The target is a bacterial BsuBI/PstI restriction endonuclease domain-containing protein.

Target sequence: MPDIVIYDSYKEWLFLIEVVTSHGPVSPKRVIELEDFTKECKAGKVYVTAFPDKTEFKKHVADIAWETEVWIAENPDHMIHFNGDRFIGPRN

Starting nanobody, numbered sequentially along the chain: QVQLAETGGGLVQPGGARTLSCAASESIDDIDFMGWYRQAPGKPRELVAEILSNGRTRYGDSLKGRFTISRDNAANTVNLQMNNLAPEDTALYYCNAKKLEEGEFKHYWGQGTQVTVSS

Co-folded model of the target and the binder:
Amino acid sequence: MPDIVIYDSYKEWLFLIEVVTSHGPVSPKRVIELEDFTKECKAGKVYVTAFPDKTEFKKHVADIAWETEVWIAENPDHMIHFNGDRFIGPRN
Amino acid sequence: QVQLAETGGGLVQPGGARTLSCAASESIDDIDFMGWYRQAPGKPRELVAEILSNGRTRYGDSLKGRFTISRDNAANTVNLQMNNLAPEDTALYYCNAKKLEEGEFKHYWGQGTQVTVSS
Repeated sequence: MPDIVIYDSYKEWLFLIEVVTSHGPVSPKRVIELEDFTKECKAGKVYVTAFPDKTEFKKHVADIAWETEVWIAENPDHMIHFNGDRFIGPRN
Repeated sequence: QVQLAETGGGLVQPGGARTLSCAASESIDDIDFMGWYRQAPGKPRELVAEILSNGRTRYGDSLKGRFTISRDNAANTVNLQMNNLAPEDTALYYCNAKKLEEGEFKHYWGQGTQVTVSS
């Protein structure tokens, strides 16, 4: 189970959020598990790893799956796409 | 402000090899993503290769394993080894750096180095 699940019914987006201190980041292996967990859900999926700060983010960059999202509580107004771009929407 | 300087471009015969180098004005350990993009005339810029501060890499789809990106911490450079070059690899190659600043990645670009593959 992901740590936090949020559904935006207007956009039909499902956010699955892992808090790094509980389960570690959304890794490539974790993406496979989340895809299986959500396979019957038709919403756009957004997989997020949440960190308290930039220091904690840097400790885990080796483990984060490409093309997933990163959220850092130190800068709460931003979500970052893990290819170096900004977040613009769910996975296609 | 990160400044990036590319070297290693030039004219190459088909099937040849070339190494591009990108020197950074600050430690490459402090830069989250470094990599290479290329742009041929009339085409959009495309990812060639990217390497994270921890050594993790990815490559653009069109490279077919011909290119290798690496870090050289002693020289403070990120290098692109290009093998089996073909005319379609002719492009201006840009070094790119991304730093996480205030919740967003800030992008820094070099001026580019031309690689031309012709017989």

All structures and effects described here were computed, and none came from a binding measurement.

## Mutant 1: D30Y, R58N

These swaps removed charges from the binder's CDR1 and CDR2. The starting nanobody had no reliable placement on the target, so neither old residue had known partners. Predicted binding was reduced. The mutant could not be placed either, leaving no contacts to explain the result, and the start remained the working design.

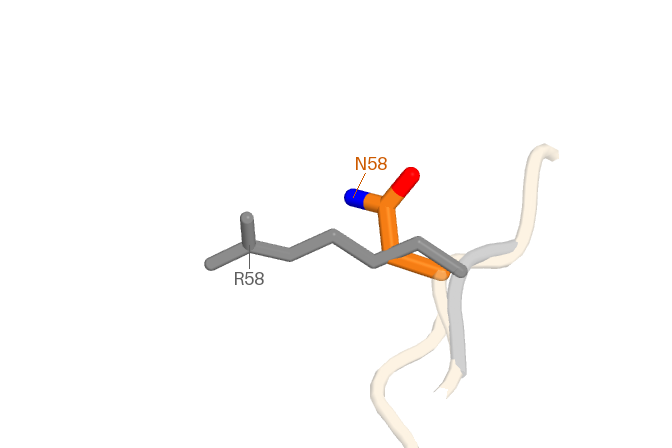
R58N, with the old binder overlaid on the new pose, the old side chain gray and the new one orange; target residues, blue in close-ups, are too distant to appear. Dashes in these pictures mark polar contacts in a single prediction; the discussion ignores those that don't recur across predictions.

## Mutant 2: D32Y, R56T, E104G

One charged residue in each CDR, none with an established contact, became neutral. The modelled interaction got weaker. With the binding mode still uncertain, no cause could be assigned, and the swaps were dropped.

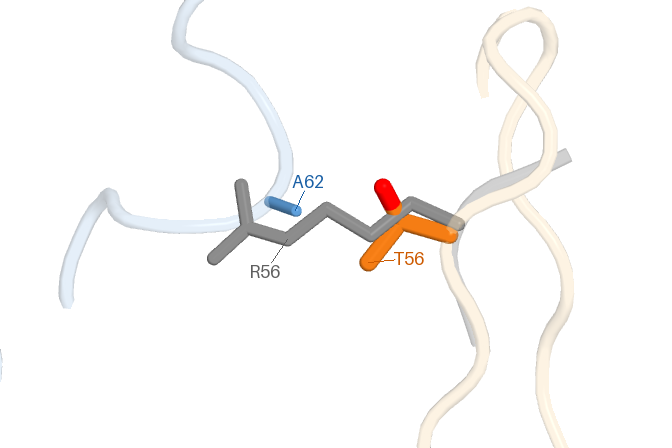
R56T near target Ala62, with the old binder overlaid on the new pose.

## Mutant 3: L52V, K98S, L100W

Binder Leu52 in CDR2 was shortened, while CDR3 lost a lysine and gained a bulky tryptophan. The old residues' partners were unknown. This set was predicted to be harmful and was not kept. It gave no dependable structure to interpret.

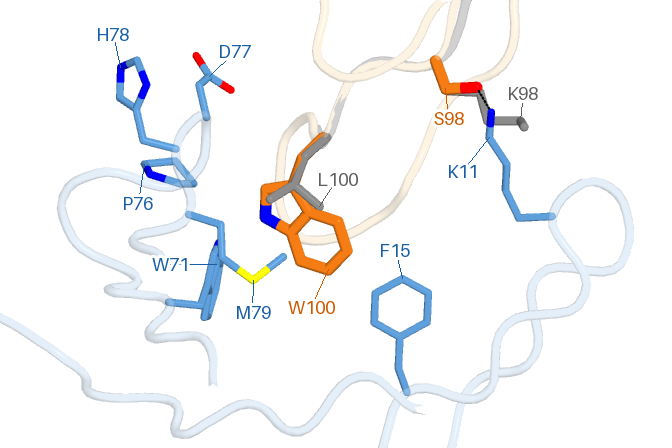
L100W and K98S near target Phe15, Trp71 and His78, with the old binder overlaid on the new pose.

## Mutant 4: R56L, T57S, F105H

Two CDR2 neighbours changed along with Phe105 in CDR3, again with no known contacts. The mutant was expected to be a weaker binder. Its position on the target stayed unresolved, and the working design was unchanged.

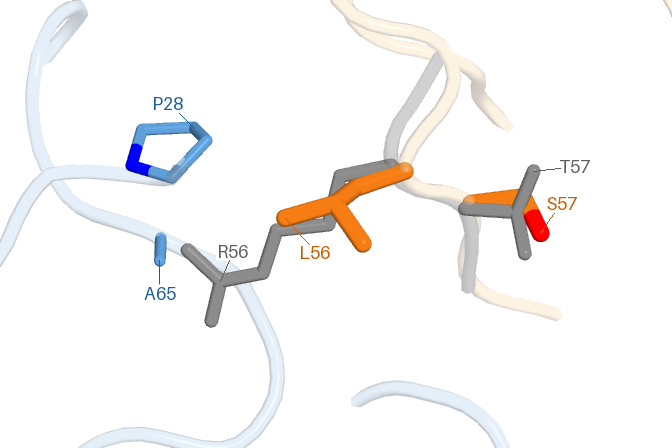
R56L and T57S near target Pro28 and Ala65, with the old binder overlaid on the new pose.

## Mutant 5: L100M, G103Y

In CDR3, branched Leu100 became a flexible methionine and Gly103 became a tyrosine. Neither old residue had a defined partner. Predicted binding was improved, and this became the working design.

A credible interface now emerged. Met100 lay against target Lys54, Phe57 and Ile80. Tyr103 met target Lys54, Ile72, Glu74 and Asn75, hydrogen bonding to Glu74. Methionine probably adapted to the hydrophobic patch while tyrosine supplied both a broad ring and a polar group, but their contributions could not be separated.

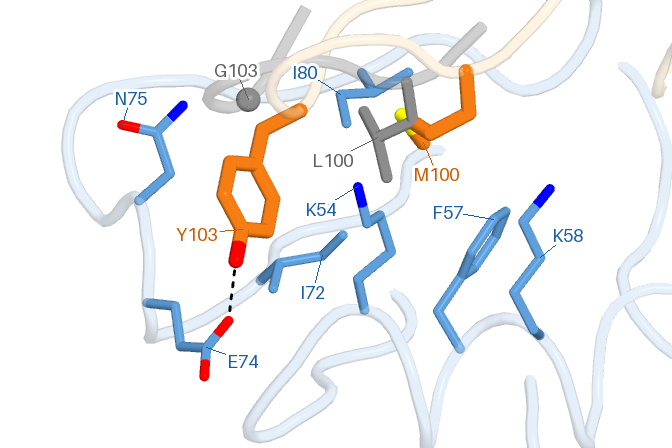
L100M and G103Y among target Lys54, Phe57, Ile72, Glu74 and Ile80.

## Mutant 6: D32G, F33N, Y103E

In CDR1, Asp32 had formed a salt bridge with target Lys58, and Phe33 had rested on target Trp66, Phe82 and Asn83. Binder Tyr103 had bonded to target Glu74. The modelled interaction got much weaker, and the mutant was discarded.

No trustworthy pose remained. Losing both aromatic rings likely cost packing, and the new glutamate may have been repelled by Glu74.

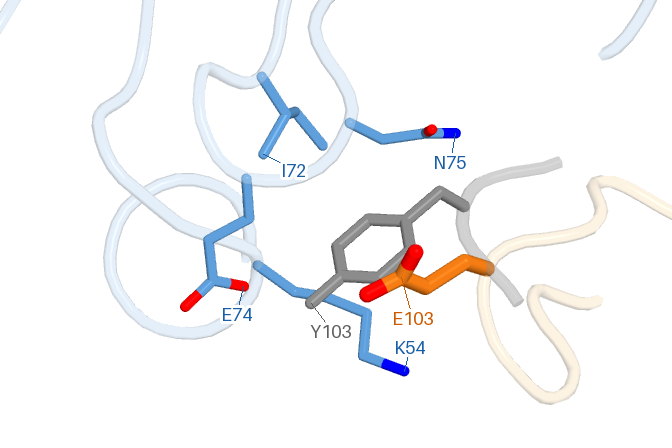
Y103E overlaid on the earlier pose, beside target Lys54, Ile72, Glu74 and Asn75.

## Mutant 7: L52I, R58K, Y103G

Two conservative CDR2 swaps accompanied the removal of the tyrosine beside target Ile72 and Glu74. Binder Leu52 had contacted target Trp66 and Phe82, while binder Arg58 had lain against Trp66 and paired with target Glu67. Predicted binding was sharply reduced, so the working design stood.

The placement became uncertain. Loss of the tyrosine was a plausible cause, although altered side-chain shapes around Trp66 could also have mattered.

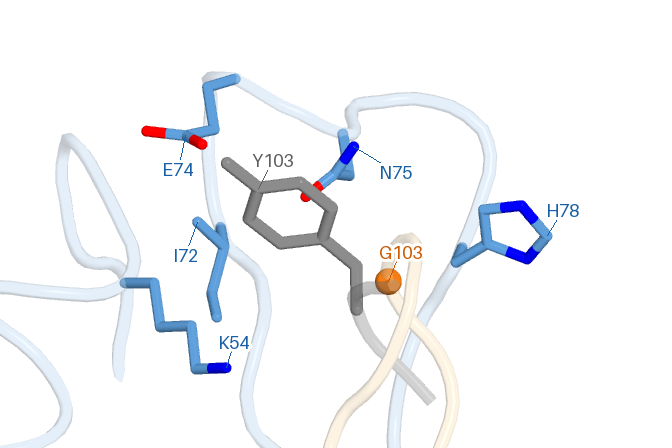
Y103G with target Lys54, Ile72, Glu74, Asn75 and His78.

## Mutant 8: D32S, F105S

Serines replaced binder Asp32, the partner of target Lys58, and binder Phe105, which had covered target Phe57, Ile80 and Gly84. The pair was predicted to be very harmful and was dropped.

The binding mode was no longer defined, even with the binder's Met100 and Tyr103 present. Serine presumably offered neither the charge for the salt bridge nor the bulk for the hydrophobic patch.

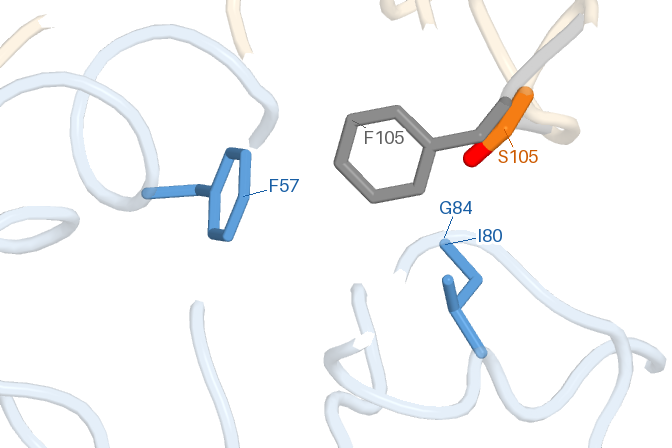
F105S overlaid on the earlier pose, with target Phe57, Ile80 and Gly84.

## Mutant 9: R58K, M100L, Y103G

This mutant reversed both CDR3 swaps, whose residues had spanned target Lys54, Phe57, Glu74 and Ile80. Lysine also replaced the arginine paired with target Glu67. A much weaker binder was expected, and nothing was carried forward.

Like the start, from which it differed only by R58K, it could not be placed reliably. That was consistent with the interface depending on one or both CDR3 swaps.

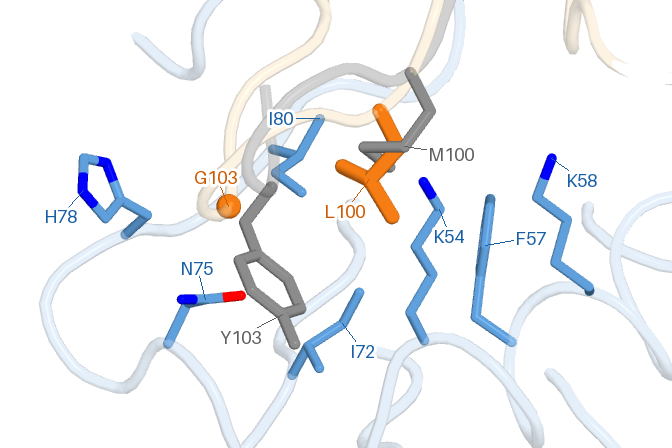
M100L and Y103G with target Lys54, Phe57, Ile72 and Ile80.

## Mutant 10: D32W, R56I, R58I

Three charged binder residues became hydrophobic. Asp32 and Arg58 had formed salt bridges with target Lys58 and Glu67, respectively. Arg56 had hydrogen bonded to the target backbone at Ala62 and Ile64, and both arginines had leaned on target Trp66. Predicted binding was reduced, and the set was rejected.

No new contacts could be trusted. The replacements could not reproduce those salt bridges or backbone bonds, which may explain the loss.

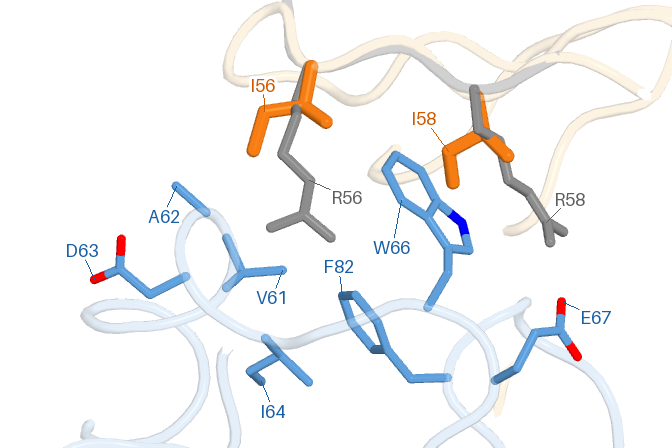
R56I and R58I overlaid on the earlier pose, near target Ala62, Ile64, Trp66 and Glu67.

## Mutant 11: M100L, Y103G, H107D

The CDR3 residues facing target Phe57 and Glu74 were reverted again. Aspartate also replaced binder His107, which had touched target Gly84 and Asp85 and bonded to the Gly84 backbone. The modelled interaction weakened, leaving the working design in place.

The pose was once more unresolved. The reversions were a likely cause, and the effect of H107D could not be read separately.

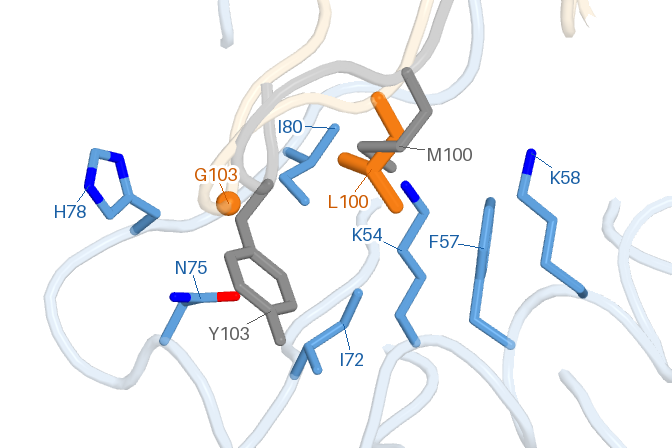
M100L and Y103G beside target Lys54, Phe57, Asn75 and Ile80.

## Mutant 12: S53I, N54G, G55D

Three consecutive CDR2 residues changed. Only Asn54 had made a steady contact, with target Ala62. Together the swaps were predicted to be helpful, and they entered the working design.

Ile53 reached target Val61, Gly54 only grazed Ala62, and Asp55 found no lasting partner. Elsewhere, binder Arg56 gained contact with target Pro28, binder Lys98 lost its hydrogen bond to the target Asn83 backbone, and binder His107 lost contact with target Asp85. The hydrophobic pairing with Val61 may have driven the gain, perhaps with glycine letting the loop adjust, but no swap was tested alone.

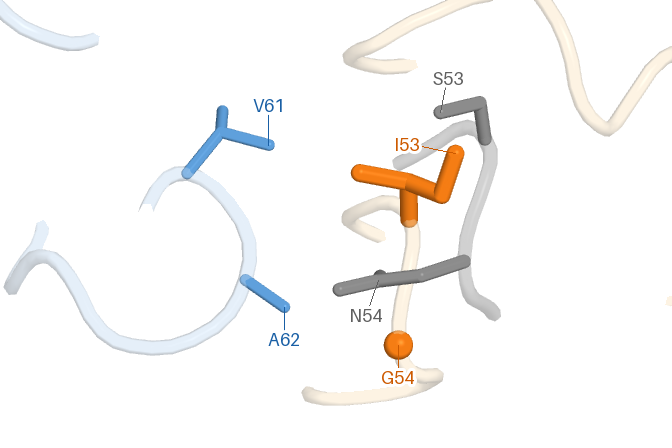
S53I and N54G with target Val61 and Ala62.

## Mutant 13: E102D, E104D, H107D

Three CDR3 positions became aspartate. Glu102 had brushed target Lys54, Glu104 had lacked a steady partner, and His107 had sat against target Gly84, bonding to its backbone. The modelled interaction got stronger, and all three swaps were kept.

Asp102 still brushed Lys54, Asp104 lightly touched target His78 and Ile80, and Asp107 made no persistent contact. These contacts did not explain the improvement, though they suggested that the histidine's hydrogen bond was dispensable.

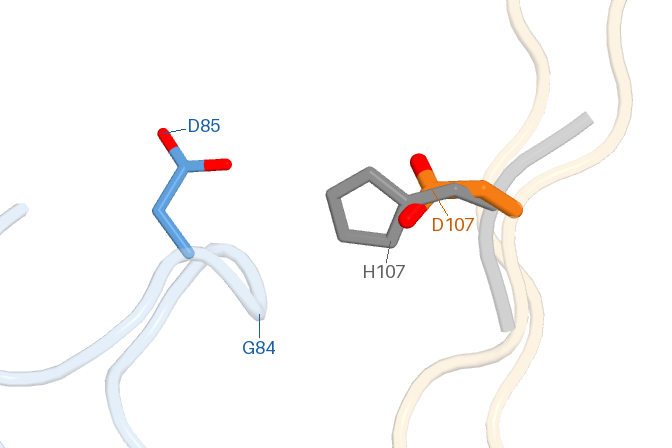
H107D with target Gly84 and Asp85.

## Mutant 14: F33Q, T57E, R58Y

All three binder positions bordered target Trp66, Thr57 only marginally. Phe33 had also contacted target Phe82 and Asn83, and Arg58 had paired with target Glu67. Predicted binding was greatly reduced, and the mutant was set aside.

The complex lost its defined arrangement. Likely contributors were the missing phenylalanine ring and the more negative CDR2, which could no longer offer Glu67 its arginine partner.

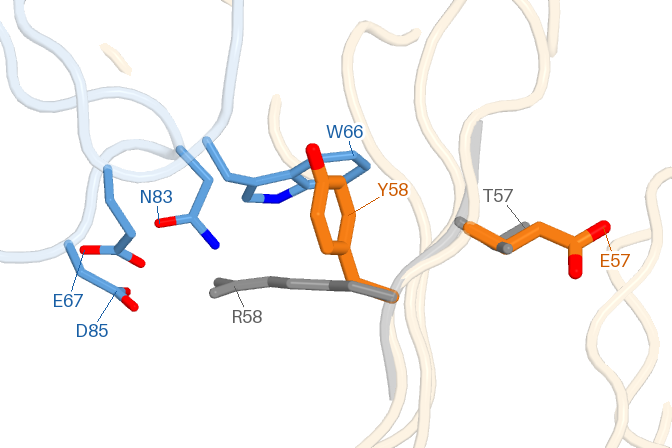
R58Y and T57E overlaid on the earlier pose, with target Trp66, Glu67, Asn83 and Asp85.

## Mutant 15: K98Q, Y103T, D104S

In CDR3, Lys98 had touched target Asn83 and formed a salt bridge with target Asp85. Tyr103 had occupied the site around target Ile72 and Glu74, while Asp104 had made only glancing contacts. The combination was predicted to be strongly harmful and was not retained.

The nanobody had no convincing placement. Glutamine lacks lysine's charge and threonine lacks tyrosine's reach, so either loss could have been responsible.

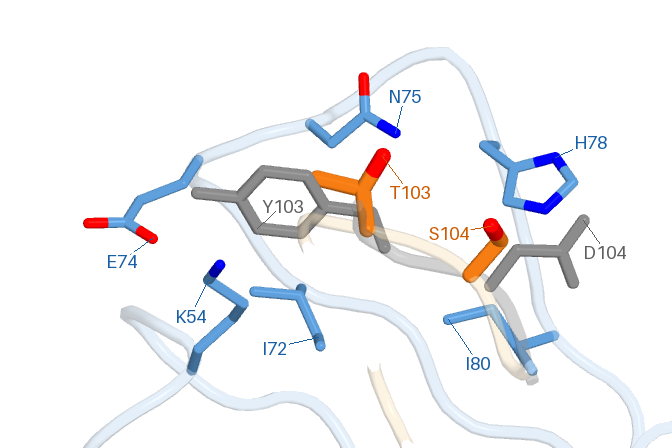
Y103T and D104S overlaid on the earlier pose, near target Lys54, Ile72, Glu74 and His78.

## Mutant 16: F33L, R56F, Y103E

Binder Phe33 and Arg56 had both adjoined target Trp66, with the arginine also reaching target Pro28 and the backbone of Ala62 and Ile64. Binder Tyr103 had bonded to target Glu74. This mutant was expected to be a far weaker binder, so the working design stayed.

Its contacts could not be determined. A phenylalanine side chain cannot donate arginine's hydrogen bonds, and the lost rings and added acid near Glu74 probably compounded the problem.

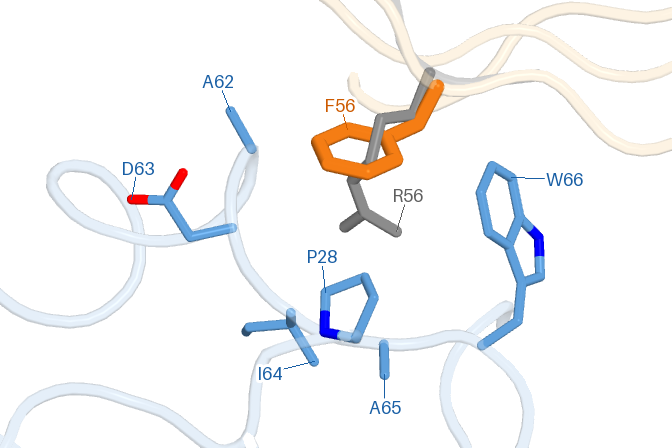
R56F overlaid on the earlier pose, with target Pro28, Ala62, Ile64 and Trp66.

## Mutant 17: L52M, R56H, F105N

Binder Leu52 had nestled against target Ala62, Trp66 and Phe82, while Arg56 had held the nearby target backbone. Binder Phe105 had stretched across target Phe57, Ile80, Phe82, Asn83 and Gly84. The modelled interaction became far weaker, and the swaps were dropped.

No clear binding mode survived. Histidine may have been too short for the backbone bonds, and asparagine too small and polar to replace phenylalanine.

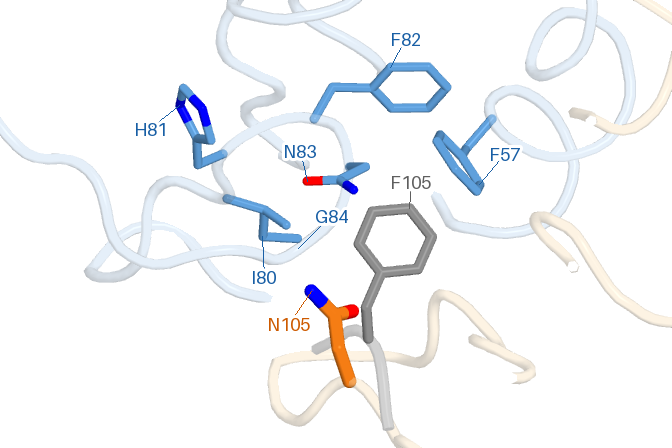
F105N overlaid on the earlier pose, among target Phe57, Ile80, Phe82 and Gly84.

## Mutant 18: E50Q, L52V

In CDR2, Glu50 had hydrogen bonded to target Trp66 and Asn83 and rested against the latter. Leu52 had contacted target Ala62, Trp66 and Phe82. Predicted binding was greatly reduced, and neither swap was kept.

Here the contacts remained readable. Gln50 bonded only to the Asn83 backbone, and Val52 kept the aromatic partners but lost Ala62. Binder Arg58 gained contact with Asn83 and a salt bridge to target Asp85, which did not compensate. The loss may have reflected the missing hydrogen bond to Trp66, looser packing by valine, or both.

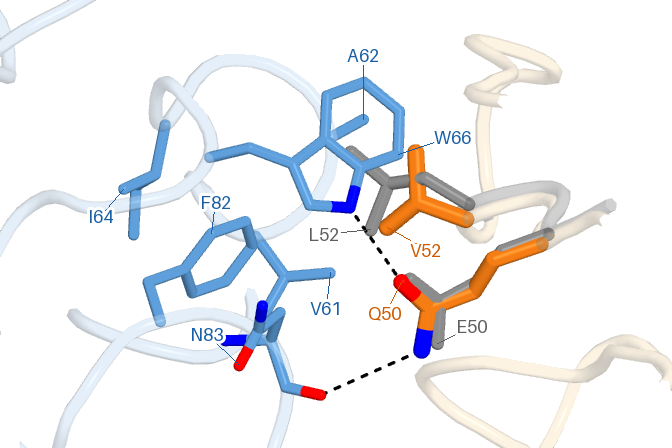
L52V and E50Q with target Ala62, Trp66, Phe82 and Asn83.

## The best design and what the target favors

Mutant 13 was the best overall, carrying S53I, N54G, G55D, L100M, E102D, G103Y, E104D and H107D. It was expected to be a much stronger binder than the start, although confidence in its modelled interface was only moderate.

Final sequence: QVQLAETGGGLVQPGGARTLSCAASESIDDIDFMGWYRQAPGKPRELVAEILIGDRTRYGDSLKGRFTISRDNAANTVNLQMNNLAPEDTALYYCNAKKMEDYDFKDYWGQGTQVTVSS

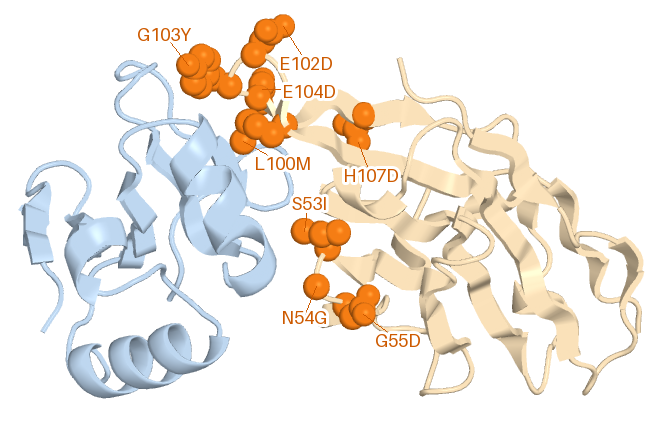
The final complex, with the target pale blue, the binder pale orange and side chains that differ from the start as orange spheres.

In CDR3, the predictions favored large hydrophobic side chains, Met100 and Phe105, over target Phe57 and Ile80. They also favored Tyr103, with its ring near target Lys54 and Ile72 and a hydrogen bond to Glu74. A second cluster placed binder Phe33 and Leu52 against target Trp66 and Phe82, with binder Ile53 extending to target Val61.

Around these clusters, the favored design used complementary charges: binder Asp32 with target Lys58, binder Arg58 with target Glu67, and binder Lys98 with target Asp85. Binder Glu50 hydrogen bonded to target Trp66 and Asn83, and binder Arg56 supplied a long donor to the target backbone at Ala62 and Ile64.

Because swaps always came in groups, each individual preference remains an inference. The predictions tolerated aspartate at the peripheral binder positions 55, 102, 104 and 107. They disfavored combinations that removed the rings at 33, 103 or 105, neutralized the salt bridges, or replaced Arg56, and they argued against even a conservative joint change to Glu50 and Leu52.